# Changes to a nanobody modelled against an ASCH domain-containing protein

The target is an ASCH domain-containing protein from Nostocales.

Target sequence: MKAISLWQPWASLIPLGMKQVETRHWSTRYKGDLLICSARRDNSSQETYFYEVVKPINPKLTYNDFPFGMAVAVVNLKNCLLMTNELISKQTSLEISLGLWEVGRYAWMFDNIRPIKPFEVIGRQGLFEVNFNG

Starting nanobody, numbered sequentially along the chain: QVQLQESGGGLVQAGGSLRLSCAVSGSIFGVVKEDWYRQAPGKQRELVASLILGIIQNYADSVKGRFTITRDNAKNTVYLQMNSLKPEDTAVYYCHALVAFDEYFTRLDAYWGQGTQVTVSS

Predicted structure:
């Protein structure tokens, strides 16, 4: 299954239902099942973001509950769209705040978001392959 | 170089209204969270209202239904609309912001304004 990595807490915002679009400076023609993986990186700004932004919305979560270096969800990659002023204007304020939305970048549009039992993944930059059948 | 500048404080009669403003200046990626705090003489600073990601509003129980926090994205300015003011609302009001400097939030820093006095007379 094809996969991408995100830093926590943003990786887990996808199965939590807060984030449905990933923003990148690169695109793909691939469509279909995509494994969302959390990177191993864990720094003080990620923890600050969790407690200031994520915790107030999800009061029962703690930062230590987040899996690092793991697959956390399967999504359907519906489209990878070039960002235009029109596309950006259609996004919710929440989605805009969770990514970098600039004309000329790409919006990776997800649907059918399915949380999974976390399993360890050695993440790579870009779009990579993981041995996983769903 | 990030600065927060409050304005809109002053003297108002009980039952009156004020609107506080906090303008954020400097080279930033964005503001993750804006807060209003207040401190009355001899008391601890308390959270009055917060705006998370420009969307999610939280209020102290003492101000619910009377105060409203909003943001003007074009001006990088957050507002606190204060209605039905009471003498117990008398305090110095402080703007506080959690600021990001890049899209990956590799750096998040908090900044305080200098404060603006609100005085509510009976």
């Amino acid at each position: 299954m094809k996969a991408i990595s995100l830093w926590q807490p943003w990786a887990s915002l996808i199965p939590l239902g807060m984030k449905q679009v990933e923003t990148r400076h690169w695109s793909t023609r691939y469509k279909g099942d995509l494994l969302i993986c959390s990177a191993r990186r864990d720094n003080s700004s990620q923890e600050t973001y969790f407690y200031e932004v994520v915790k107030p919305i999800n009061p029962k979560l703690t930062y230590n509950d987040f899996p690092f270096g793991m697959a956390v969800a399967v999504v359907n990659l519906k489209n990878c769209l070039l960002m235009t002023n029109e596309l950006i204007s259609k996004q919710t304020s929440l989605e805009i705040s969770l990514g970098l939305w600039e004309v000329g970048r790409y919006a990776w549009m997800f649907d059918n978001i399915r949380p999974i039992k976390p399993f360890e993944v050695i993440g790579r930059q870009g779009l990579f392959e993981v041995n996983f059948n769903g | 170089q990030v600065q927060l500048q409050e304005s809109g404080g002053g003297l108002v009669q009980a039952g009156g209204s004020l609107r506080l403003s906090c303008a954020v200046s400097g080279s930033i990626f964005g503001v993750v969270k804006e807060d209003w705090y207040r401190q009355a003489p001899g008391k601890q600073r308390e959270l009055v209202a917060s705006l998370i990601l420009g969307i999610i509003q939280n209020y102290a129980d003492s101000v619910k239904g009377r105060f409203t926090i909003t943001r003007d994205n074009a001006k990088n300015t957050v507002y606190l609309q204060m209605n039905s003011l009471k003498p117990e609302d008398t305090a110095v009001y402080y703007c506080h912001a959690l600021v990001a400097f890049d899209e990956y939030f590799t750096r998040l820093d908090a900044y305080w304004g200098q404060g603006t006095q609100v005085t509510v007379s009976s």

None of these binders has been made or assayed; all structures and effects on binding are predictions.

Design 1. The change Y104E, in the binder's CDR3, replaces a tyrosine that rests against W7 in a target loop. If it is applied to the starting sequence, which serves as the working design, predicted binding goes down. The glutamate still reaches W7, but a charged carboxylate is probably a poorer partner for the indole than an aromatic ring is. Y104 stays.

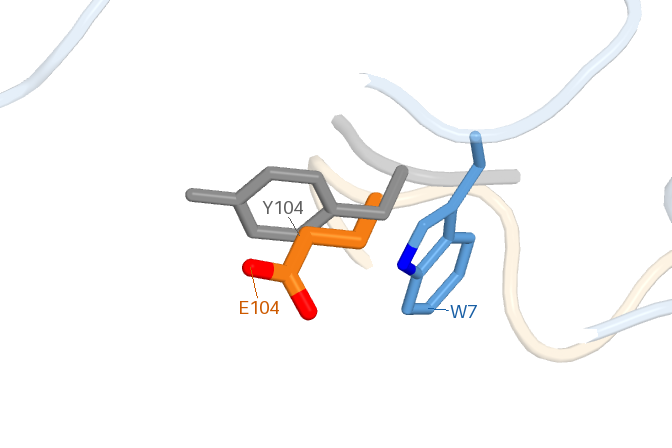
Y104E beside target W7, with the old side chain in gray, the new one in orange and target residues in blue. Throughout, dashed lines are the polar contacts of just the one model drawn; the description keeps to bonds found in a majority of the models.

Design 2. L53F enlarges a CDR2 leucine that lies against target V53 and S97. When binding is computed for this variant, the result is a loss relative to the working design. The variant cannot be placed reliably on the target, so its contacts are unknown. A rigid ring may be too bulky for the space that leucine fills, and L53 is kept.

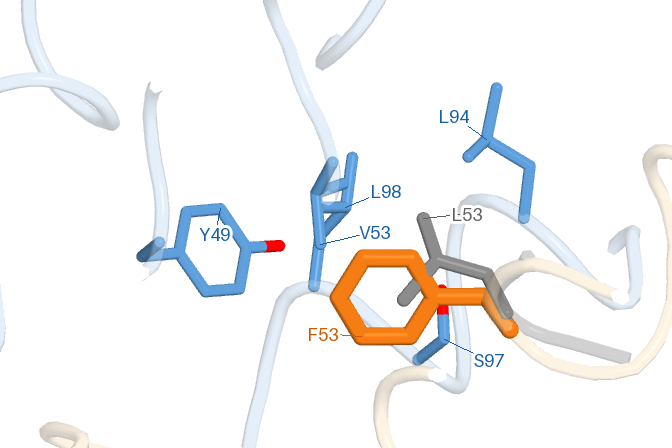
The L53F variant laid onto the earlier design's pose, with target Y49, V53, L94, S97 and L98.

Design 3. Binder T106, in CDR3, contacts target W7 and makes a backbone hydrogen bond with target S45. T106P within this binding loop is predicted to disfavor binding strongly. No dependable bound structure emerges. Proline lacks an amide hydrogen and restricts the backbone, and either property could upset the way the loop meets S45. The threonine remains.

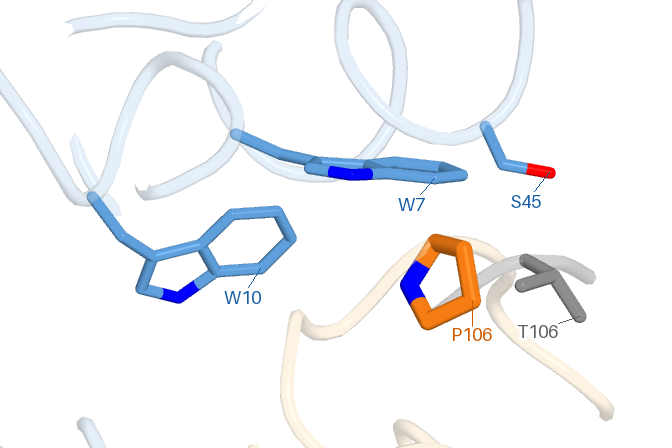
T106P with target W7, W10 and S45.

Design 4. L108T alters a CDR3 leucine that sits against S45, T48 and Y49 along a target helix. With this change in place, predicted binding falls steeply, and the binder's position becomes uncertain. Threonine is shorter, more polar and branched next to the backbone, so it may be unable to cover the same surface. The change is dropped.

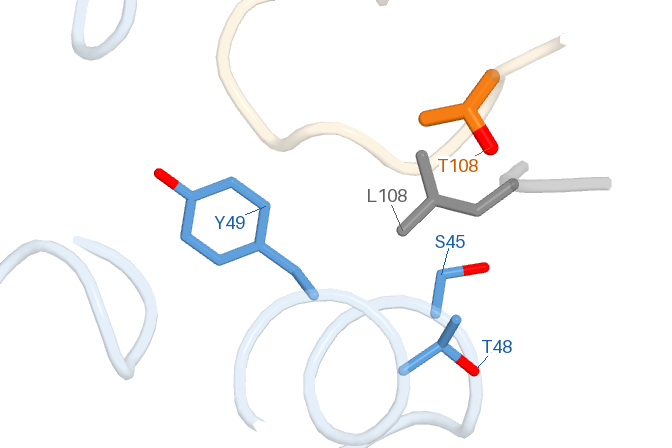
L108T with target S45, T48 and Y49.

Design 5. L108I exchanges the same leucine, the neighbor of target S45, T48 and Y49, for its isomer. Against the target, the variant is predicted to perform far worse than the working design, again without a well-defined placement. Isoleucine preserves size and hydrophobicity but, like threonine, branches at the beta carbon. The two results suggest that leucine's shape, or the backbone conformation it permits, is what matters. L108 is retained.

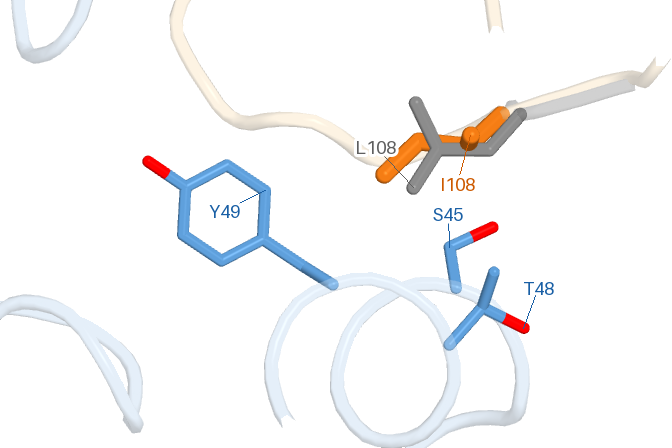
L108I with target S45, T48 and Y49.

Design 6. L98V shortens a CDR3 leucine that spans target T48 and E52. Introduced into the working design, it produces a loss in predicted binding. Valine keeps the contact with E52 but no longer reaches T48, and binder D35 now lies close to the like-charged E52. Reduced packing and repulsion between the carboxylates may both contribute, and the leucine stays.

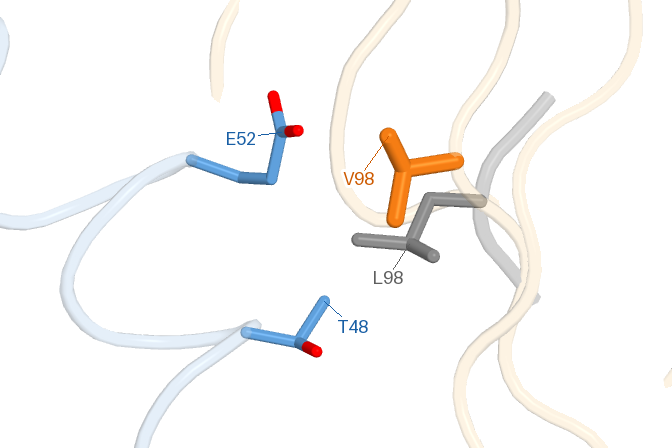
L98V with target T48 and E52.

Design 7. V32T puts a hydroxyl in place of a methyl group on a CDR1 valine that touches target Y49. If this change is made, computed binding goes down. Threonine has nearly the same shape and still meets Y49, which points to polarity as the cause: a hydroxyl is costly to shield from water unless it finds a hydrogen-bond partner. V32 is kept.

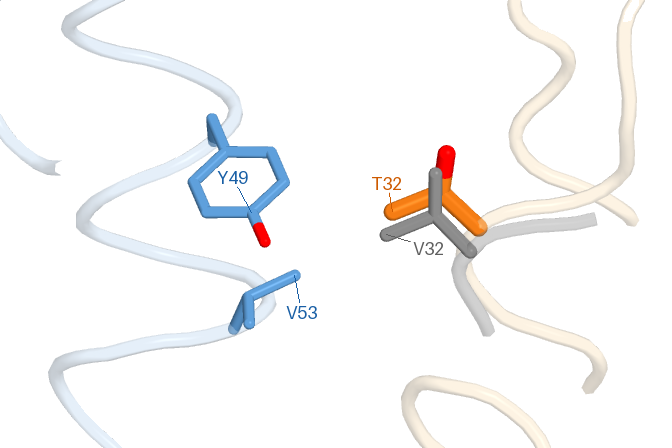
V32T with target Y49 and V53.

Design 8. R107Q removes the charge from a CDR3 arginine that only grazes target S45. Binding is modelled for the variant, and the result is a large loss relative to the working design. The bound arrangement is left in doubt. Arginine's slight contact with the target does not explain an effect of this size, and the change is set aside.

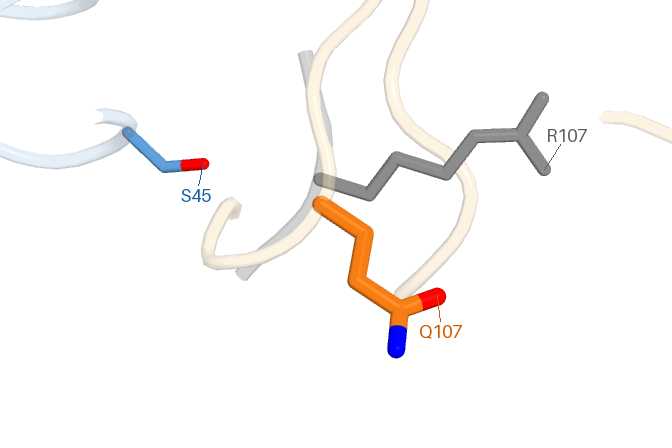
R107Q near target S45.

Design 9. Binder I56, in CDR2, leans on I57 in a target helix. I56S at this part of the interface disfavors binding in the prediction, and the variant has no trustworthy placement. A small, polar serine probably offers too little nonpolar surface to the target's isoleucine. The working design is unchanged.

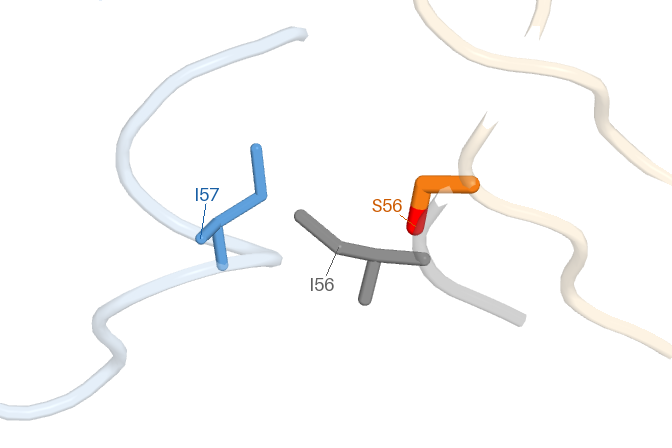
I56S beside target I57.

Design 10. F105R replaces a CDR3 phenylalanine that lies against target W10 and Y49 and hydrogen-bonds to target S45 through its backbone. With arginine in place, predicted binding stays about level. The new side chain still contacts both aromatics and adds a hydrogen bond to the backbone of target S97, while a backbone bond to S45 now comes from binder L108 rather than from position 105. Arginine's long chain and flat, cationic tip suit aromatic neighbors, which may let it stand in for the ring. As there is no clear gain, F105 stays.

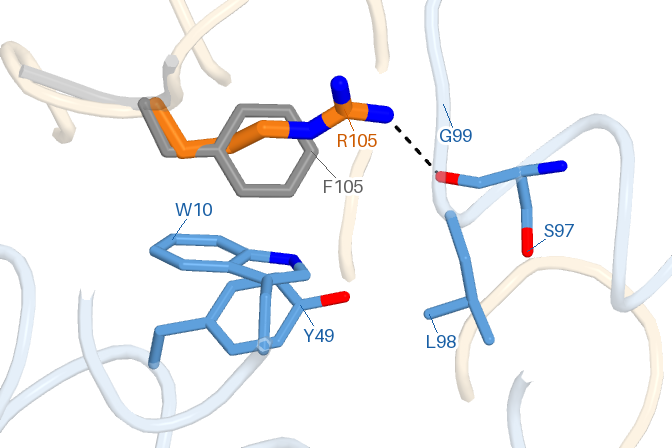
F105R with target W10, Y49, S97, L98 and G99.

Design 11. K33T changes a CDR1 lysine that runs alongside target E52 and forms a salt bridge with it. Against the target, this variant is expected to perform far worse than the working design. Where it would sit is unclear. Threonine has neither the reach nor the charge to pair with the glutamate, so loss of the salt bridge is a likely cause. K33 remains.

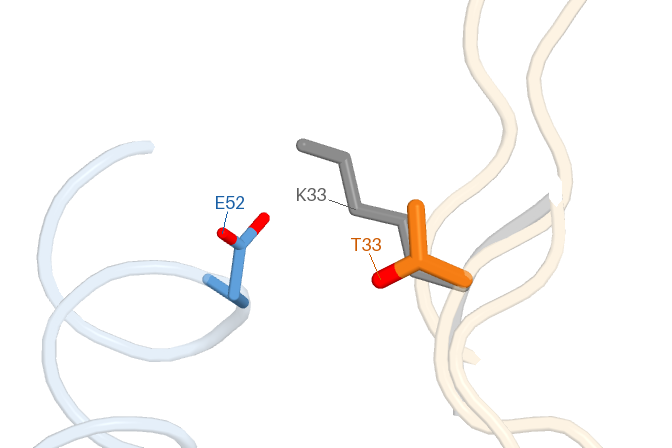
The K33T variant laid onto the earlier design's pose, with target E52.

Design 12. R107D reverses the charge of the CDR3 arginine that lightly brushes target S45. Introduced into the working design, it produces a large loss in computed binding and leaves no reliable model of the complex. Neutral glutamine also fares very poorly, so the missing arginine seems a likelier cause than the added negative charge. The change is not adopted.

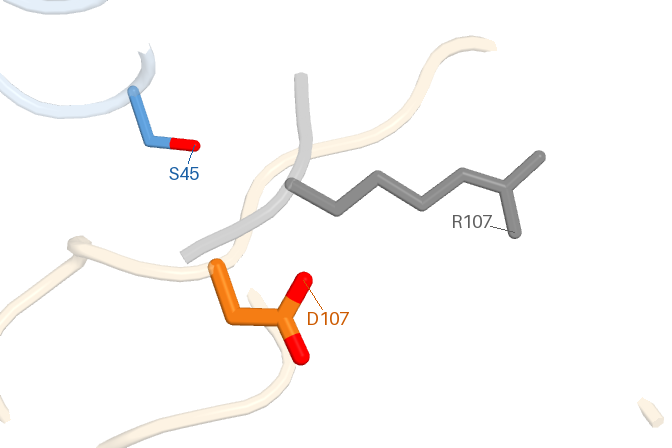
R107D near target S45.

Design 13. L replaces R at the same binder position, with its marginal contact to target S45, in the change R107L. If it is applied, predicted binding goes down sharply, and the placement is once more uncertain. Polar, acidic and hydrophobic replacements thus all do badly. The arginine may support the conformation of CDR3 or supply a useful positive charge, but its target contacts establish neither role. R107 is kept.

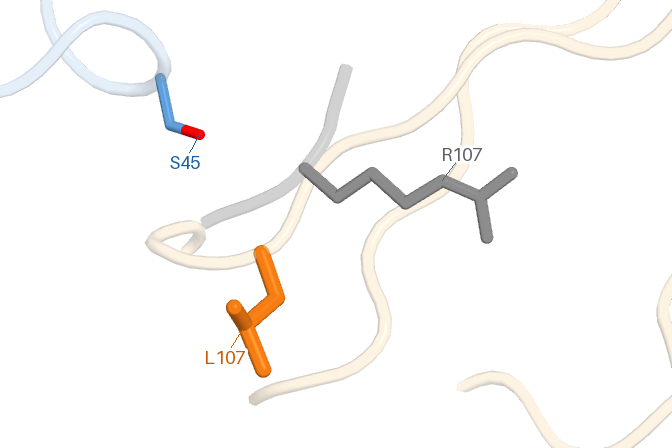
R107L near target S45.

Design 14. T106S removes a methyl group from the CDR3 threonine that touches target W7 and bonds to target S45 through its backbone. The computed result for this variant is approximate parity with the working design. Serine keeps the backbone bond but gives up the W7 contact, and binder F105 loses its own backbone bond to S45. Taken with the proline result, this suggests that the backbone at position 106 matters more than the methyl group. T106 stays.

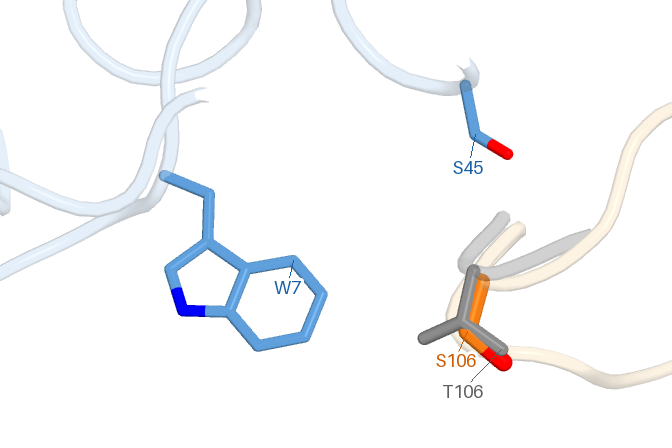
T106S with target W7 and S45.

Design 15. I56F puts an aromatic ring in place of the CDR2 isoleucine that contacts target I57. This change within the binding region is predicted to favor binding strongly. Phenylalanine keeps the contact with I57 and also reaches target L94, bridging nonpolar residues from two helical segments. Serine, isoleucine and phenylalanine rank in order of increasing nonpolar surface, consistent with a hydrophobic patch that isoleucine only partly covers. The I56F variant becomes the working design.

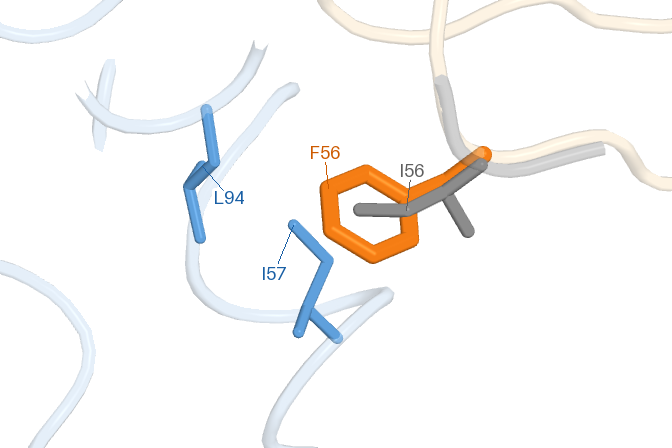
I56F with target I57 and L94.

Design 16. G30R adds a side chain at a CDR1 glycine that has no persistent contact with the target. With it in place alongside F56, predicted binding rises. The arginine lies against target S97 and hydrogen-bonds to the backbone of S97 and G99, where a helix gives way to a loop. Helix ends often expose carbonyl oxygens, and a guanidinium group can donate to several at once, which probably accounts for the gain. The change is carried forward.

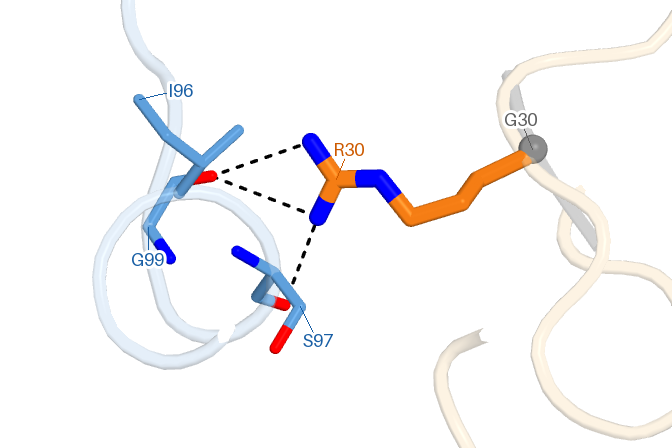
G30R with target I96, S97 and G99.

The best design overall combines I56F and G30R. It is predicted to bind far better than the starting nanobody, and its interface is modelled with confidence.

Final sequence: QVQLQESGGGLVQAGGSLRLSCAVSGSIFRVVKEDWYRQAPGKQRELVASLILGIFQNYADSVKGRFTITRDNAKNTVYLQMNSLKPEDTAVYYCHALVAFDEYFTRLDAYWGQGTQVTVSS

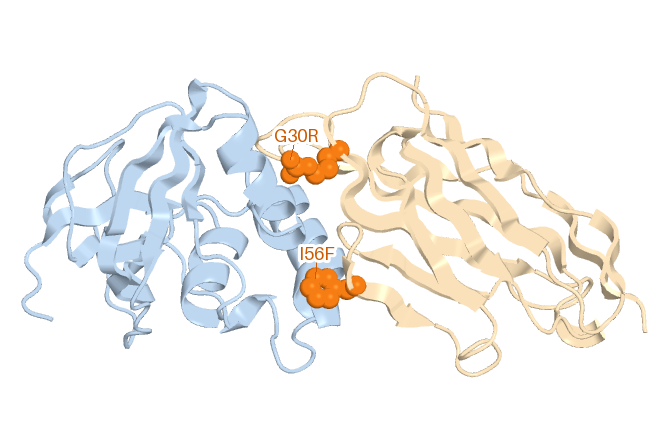
The final complex, with the target in pale blue, the binder in pale orange and the side chains that differ from the start as orange spheres.

The predictions favor a binder that covers the target's nonpolar surface with closely fitted side chains. In CDR2, that means a large hydrophobic residue such as F56 across target I57 and L94, but leucine rather than phenylalanine at binder position 53, against target V53 and S97. In CDR3, binder L98 and L108 suit the helix running from target S45 to E52, and Y104 suits target W7. Binder position 105 accepts either phenylalanine or arginine against target W10 and Y49. Position 32 prefers valine to threonine, and in the final model it rests on target V53.

The favored polar groups are a lysine at binder position 33 paired with target E52, an arginine at 30 reaching the target backbone at S97 and G99, and CDR3 backbone bonding to target S45. The predictions weigh against proline at binder position 106, beta-branched replacements for L98 or L108, glutamate at 104 and a small polar residue at 56. They also favor keeping binder R107, although it makes little direct contact with the target.